# A minibinder against an SGNH hydrolase-type esterase domain

The binder covers a patch of loops and adjoining helical residues on an SGNH hydrolase-type esterase domain-containing protein from Gammaproteobacteria. This surface mixes hydrophobic side chains with charged ones and offers some exposed backbone.

Target sequence: MFQLFCLLVLAGCGESKQLAHVPSQGIIVSFGDSLTYGTGVSEDSSYPSVLAKLSGRQVIRSGVPGETTDQGLRRLPAVLETYQPDLVILELGGNDILKRASKLTAKSNLAEMIRMIRKQGAQILLVGVPEFGLIPGTAEFYFELEEELDVAAENDVVAKLMKDSSKKSDPIHFNEEGYREMAEAIHTKLVNLGAL

Starting binder, 81 residues: MSFEKGKTYTPDEILEVLEKSGQKEAYEALKEYLKKHPEYKSLILEFWSEDKIGDIKFLSFKTKDGLLFFAIYPDGDVKAI

On the target, the patch includes L98 and R100, the loop from P130 to L134, and the stretch from M162 to I172. The binder meets it mainly with β-strands. Its W48, D51, I53, F58, L67 and I69-position phenylalanine, F69, face that last stretch, while Y73, D75, D77 and K79 gather around target R100, and the terminal I81 lies against target F132. Binder L67 and A80 make main-chain hydrogen bonds to target K163 and G133, respectively.

All structures here, and all verdicts on whether binding rises, falls or holds, are computed rather than measured. Each candidate is made from and compared with the parent sequence, meaning the best design at that point.

## Y40Q

Y40Q is predicted to be harmless, though it brings no gain. The tyrosine sits in a binder loop and rests against target L134, which glutamine only grazes. That contact seems to contribute little, and the parent sequence stays as it is.

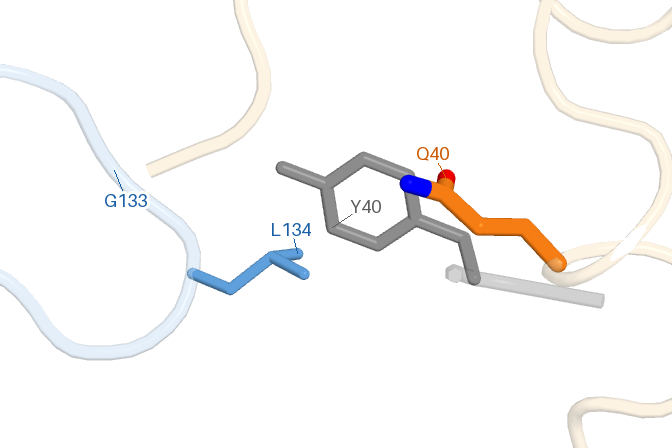
Y40Q beside target G133 and L134, with the old side chain in gray, the new one in orange and target residues in blue. Throughout, dashed lines are the polar contacts of just the one model drawn; the discussion ignores those that don't recur across predictions.

## E50N

The E50N candidate scores far below the parent sequence. Neither glutamate nor asparagine at this strand 2 position keeps a contact with the target, but the interface shifts elsewhere. Binder W48 loses target S165 and K168, binder Y40 leaves L134, and binder F47 comes against D170 and P171. The altered pose may account for the drop, although the contacts do not show why the replacement causes it.

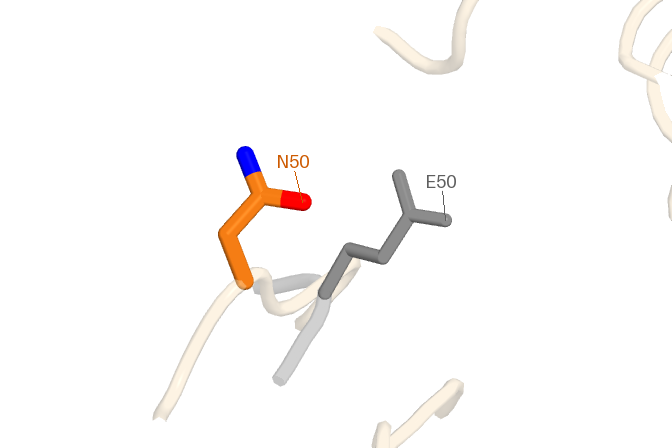
E50N, with the old binder laid onto the new pose and no target residue near enough to draw.

## I56K

I56K, in strand 3, is predicted to impair binding. Isoleucine lies against target L98, whereas lysine finds no lasting partner. Binder F58 also loses L98, and a new contact between binder I53 and target P171 does not make up the difference. A charged side chain is probably a poor neighbor for this leucine.

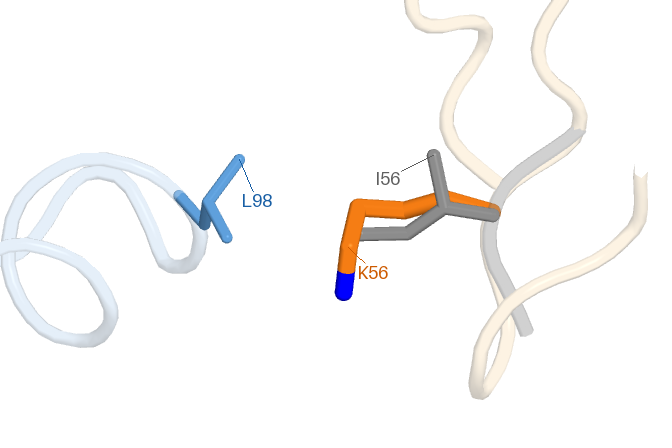
I56K next to target L98.

## I53F/K79E

Together, I53F and K79E are inferior by the score. In strand 2, phenylalanine keeps the isoleucine's contact with target D170 but trades I172 for P171. In strand 5, glutamate keeps the lysine's contact with target F132 but loses R100, forming no salt bridge despite its complementary charge. Either replacement could be responsible, and neither is kept.

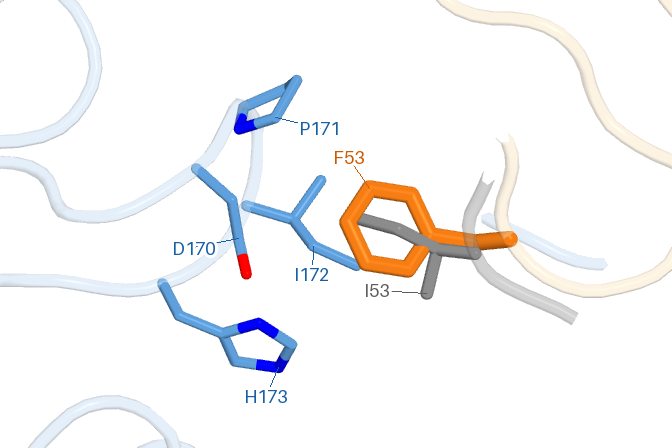
I53F with target D170, P171, I172 and H173.

## I56L

With I56L, the candidate scores about level with the parent sequence, which keeps its isoleucine. Leucine only brushes target L98, and binder F58 again loses that residue. Since looser packing here is tolerated, the earlier penalty for lysine more likely reflects its charge, or the complete loss of contact at position 56.

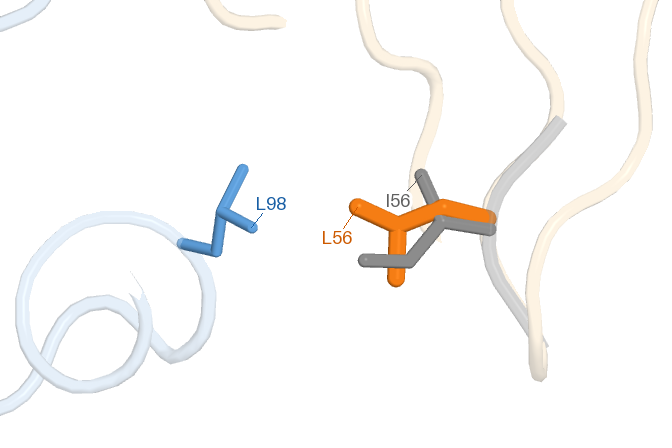
I56L alongside target L98.

## W48Y

W48Y is predicted to be harmful. From strand 2, tryptophan spans target S165, K168 and D170, while tyrosine reaches only S165. Binder I53 picks up target P171 without rescuing the candidate. A single aromatic ring appears too small to cover this loop as the indole does.

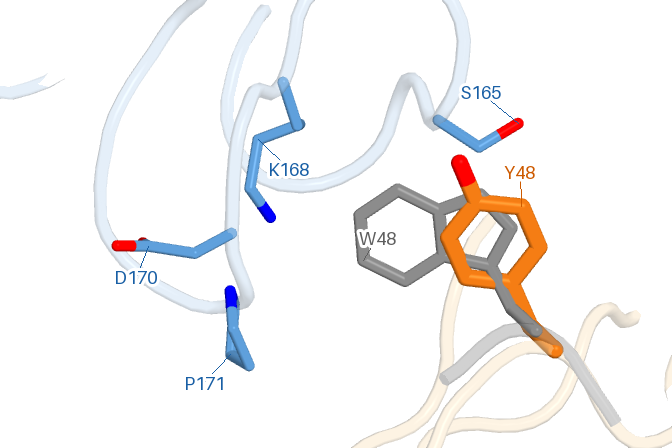
W48Y facing target S165, K168, D170 and P171.

## L43K

Predicted binding is essentially unchanged by L43K, and the replacement is not carried forward. This loop leucine has only a glancing contact with target L134, which lysine gives up. Elsewhere, binder K62 settles against target S165. As at position 40, contact with L134 looks dispensable.

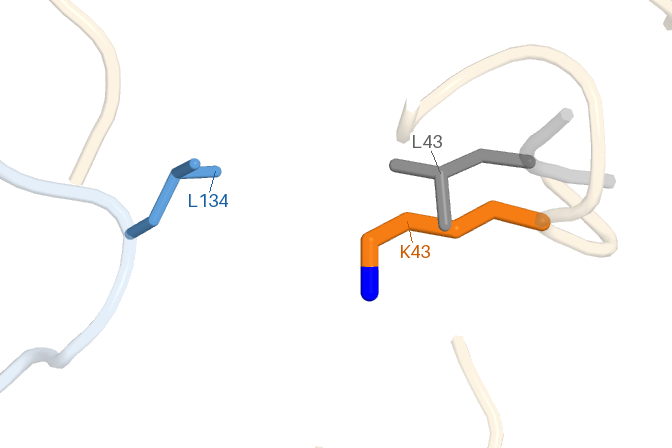
L43K near target L134.

## W48Q

W48Q is predicted to impair binding severely. Glutamine hardly reaches target S165 and loses the tryptophan's contacts with K168 and D170. The penalty is larger than with tyrosine, which suggests that a flat ring retains some useful packing that a flexible polar side chain cannot supply.

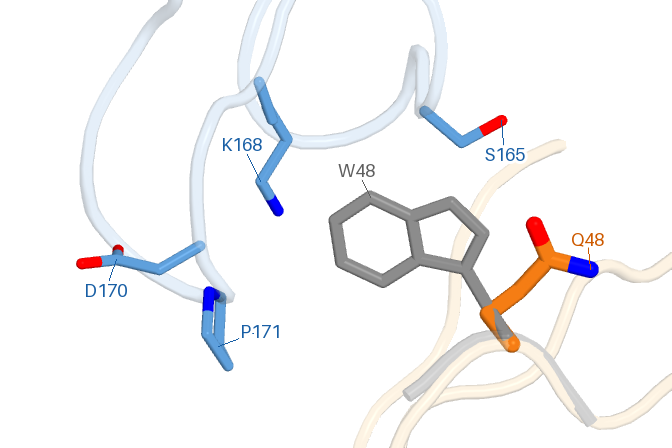
W48Q with target S165, K168, D170 and P171.

## F69W

The F69W candidate scores below the parent sequence. Phenylalanine in strand 4 rests on target P171, and tryptophan keeps that contact while extending to K168 and D170. Touching more of the target is thus no guarantee of a gain. Binder W48 already covers those added residues, so a second indole may crowd the site.

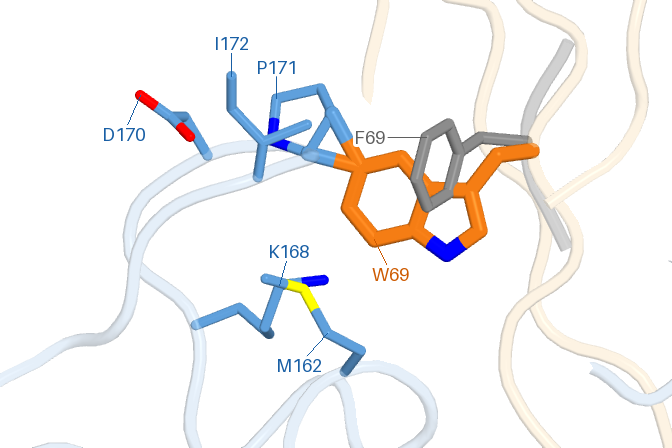
F69W among target M162, K168, D170, P171 and I172.

## W48H

By the score, W48H is inferior to the parent sequence. Histidine behaves much like tyrosine, holding target S165 but letting go of K168 and D170. All three replacements at this position point to the breadth of the tryptophan ring system as the likely requirement, and W48 stays.

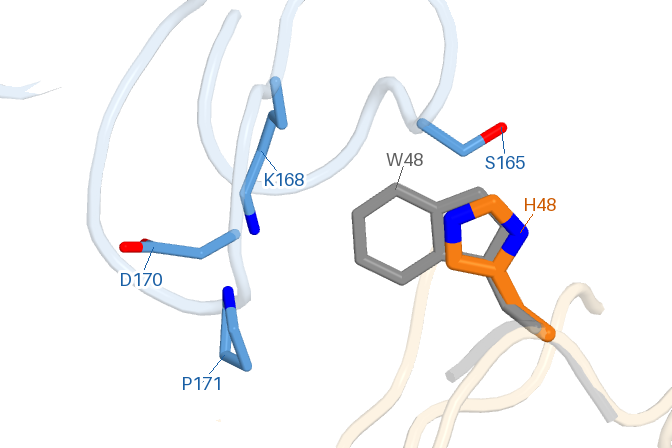
W48H opposite target S165, K168, D170 and P171.

## F69I

F69I is predicted to improve binding, and this candidate becomes the parent sequence. Isoleucine contacts target P171 just as phenylalanine does, so the contacts alone do not explain the gain. Taken with the tryptophan result, it suggests that a compact aliphatic side chain fits against the proline more comfortably than a bulky aromatic one.

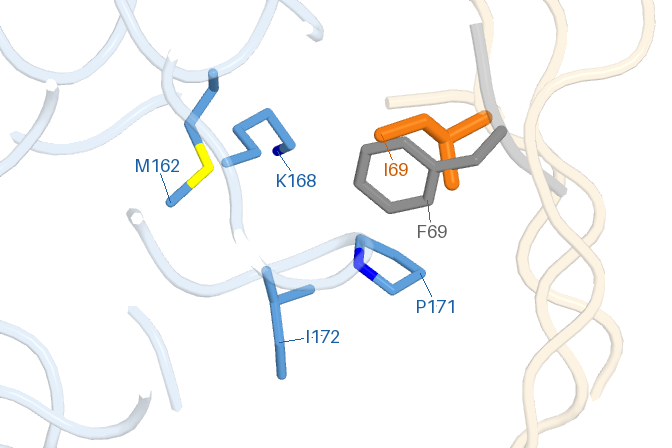
F69I with target M162, K168, P171 and I172.

## L67P/L68V

The strand 4 pair L67P/L68V scores far below the new parent sequence. Binder L67 lies against target K163, S165 and K168 and forms a main-chain hydrogen bond with K163. Proline still touches K163 but loses the rest, including the bond. Valine at 68 gives up a marginal contact with target L134, and binder W48 comes away from S165, K168 and D170.

Proline lacks an amide hydrogen and tends to distort strands, making it the likelier cause, but this candidate does not separate the two replacements.

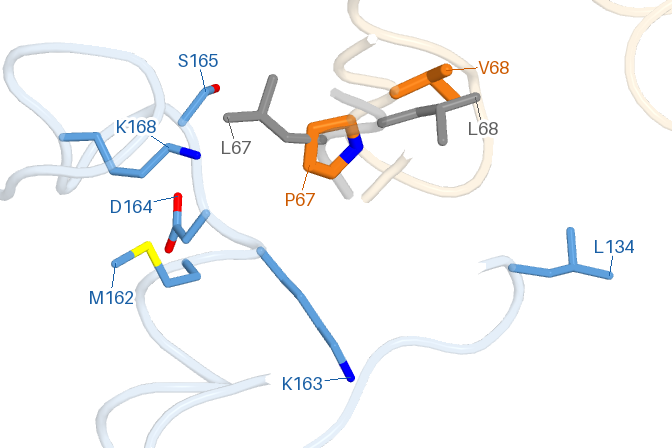
L67P/L68V with target L134, M162, K163, D164, S165 and K168.

## I81F

At the binder's C-terminus, I81F is predicted to be helpful, and it joins F69I in the parent sequence. Isoleucine at this end of strand 5 contacts only target F132. Phenylalanine keeps that partner and also reaches P136 and I172, so the gain plausibly comes from covering the hydrophobic surface around F132 more fully.

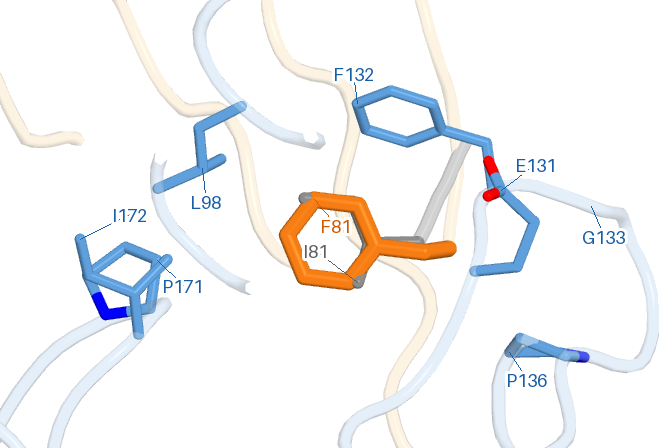
I81F amid target L98, E131, F132, G133, P136, P171 and I172.

## A71V

A71V makes no appreciable difference to predicted binding and is not adopted. The strand 4 alanine has no persistent target contact in the parent sequence. Valine just reaches target L98 and F132, while binder F81 loses target I172. These small changes may cancel, or may simply matter little.

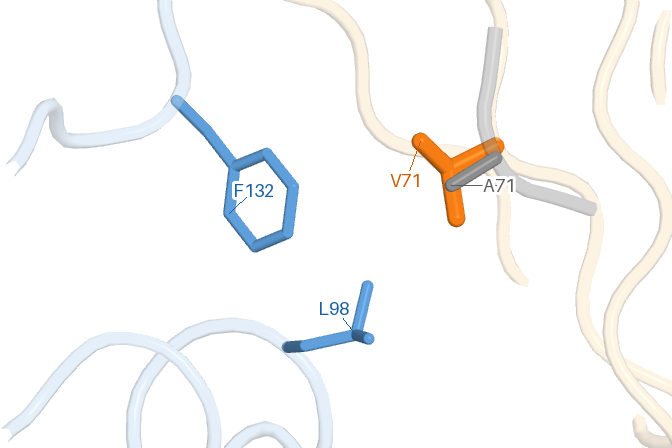
A71V beside target L98 and F132.

## K79R

The K79R candidate is on a par with the parent sequence by the score, so lysine stays. Arginine lies against target R100 and F132 as lysine does, but brings its positive charge close to that of R100. Binder F81 again loses target I172. The preserved packing may matter more than the repulsion, which binder D75 and D77 could soften.

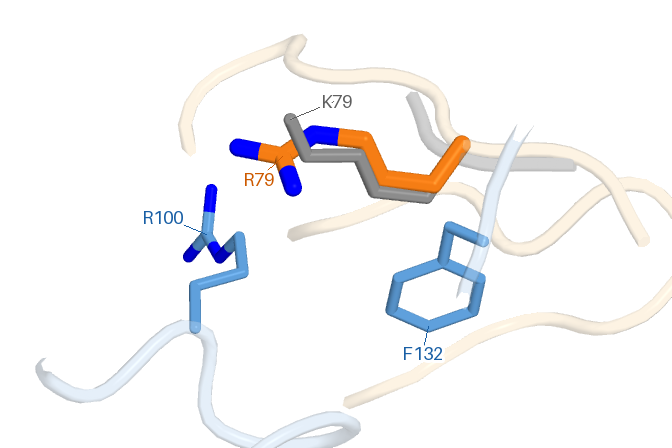
K79R with target R100 and F132.

## G54D

G54D is predicted to be neutral and is not taken forward. Neither glycine nor aspartate in this binder loop engages the target, which probably explains why the added charge is tolerated. The contact between binder K62 and target S165, present in the current parent sequence, disappears at no evident cost.

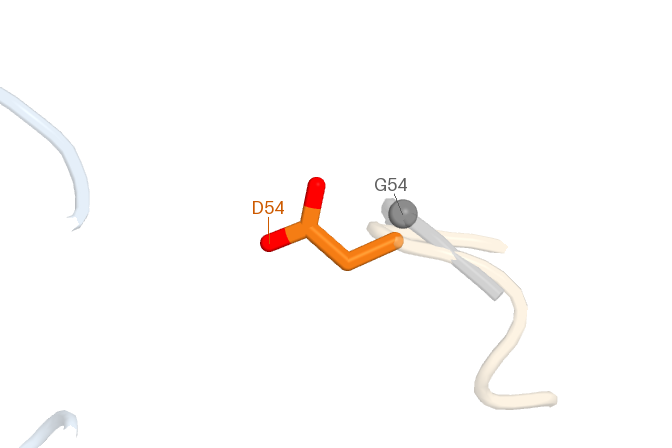
G54D, with no target residue close enough to be shown.

## K62N/F81M

K62N/F81M is superior by the score, and both replacements enter the parent sequence. In strand 3, lysine merely leans on target S165, whereas asparagine makes a hydrogen bond to it, a natural pairing of short polar residues. At position 81, methionine keeps target F132, gives up P136 and I172, and gains P130, perhaps because its flexible chain can follow the loop. The predicted gain could come from either replacement or from both.

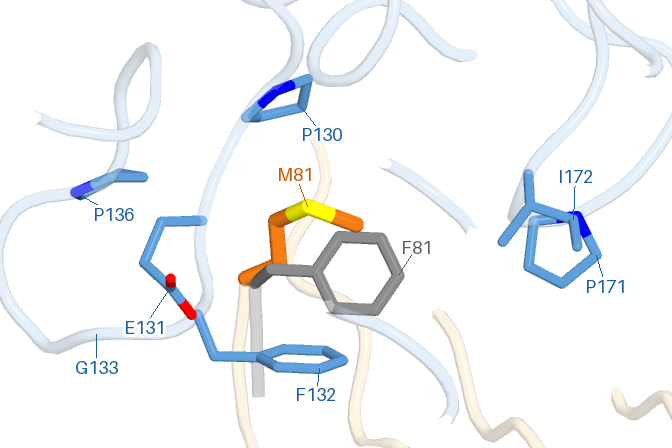
F81M with target P130, E131, F132, G133, P136, P171 and I172.

## F58V/D75E

F58V/D75E is predicted to be very harmful and is dropped. In strand 3, phenylalanine covers target P171 and I172, while valine reaches only P171. In the loop, glutamate preserves the aspartate's salt bridge to target R100, and elsewhere binder M81 gains target E131. Lost hydrophobic bulk at 58 is the more obvious explanation, though a cost from the longer acid at 75 cannot be excluded.

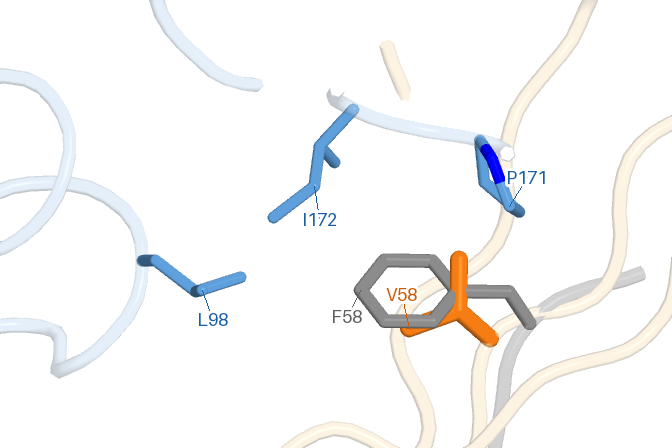
F58V facing target L98, P171 and I172.

## The design with K62N/F69I/I81M

The best design of the run carries K62N, F69I and I81M, the last reached by way of phenylalanine. It scores far above the starting binder, and its interface is predicted with confidence.

Final sequence: MSFEKGKTYTPDEILEVLEKSGQKEAYEALKEYLKKHPEYKSLILEFWSEDKIGDIKFLSFNTKDGLLIFAIYPDGDVKAM

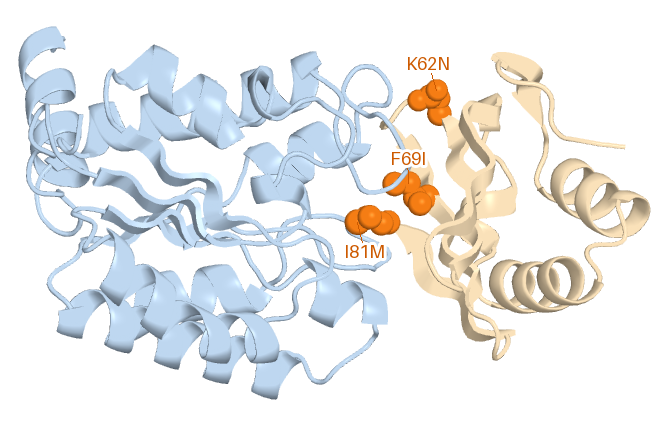
The whole final complex, with the target in pale blue, the binder in pale orange and the side chains that differ from the start as orange spheres.

## What this target wants from a binder

The predictions favor carefully sized side chains along the target loop from S165 to I172. Binder position 48 does best with tryptophan, spread across S165, K168 and D170, while position 69 does best with a compact isoleucine against P171. Binder I53 and F58 complete the cover around target I172 and appear worth keeping, although each is changed only as part of a pair.

Around target F132, the predictions favor a hydrophobic residue with more reach than isoleucine at binder position 81. Phenylalanine serves, and methionine scores higher still when accompanied by N62 and its hydrogen bond to target S165. The final model also retains salt bridges from binder D75 and D77 to target R100, with Y73 and K79 alongside. Binder L67, Y73 and A80 hydrogen-bond to the target backbone at K163, L98 and G133, respectively, though no candidate isolates the value of these polar contacts.

The predictions argue against smaller residues at 48, tryptophan at 69, lysine at 56 and asparagine at 50, even though that last position makes no lasting contact with the target. They also disfavor I53F/K79E and, more strongly, L67P/L68V and F58V/D75E. Binder positions 40, 43, 54 and 71 tolerate the replacements tried, but show no predicted gain from them.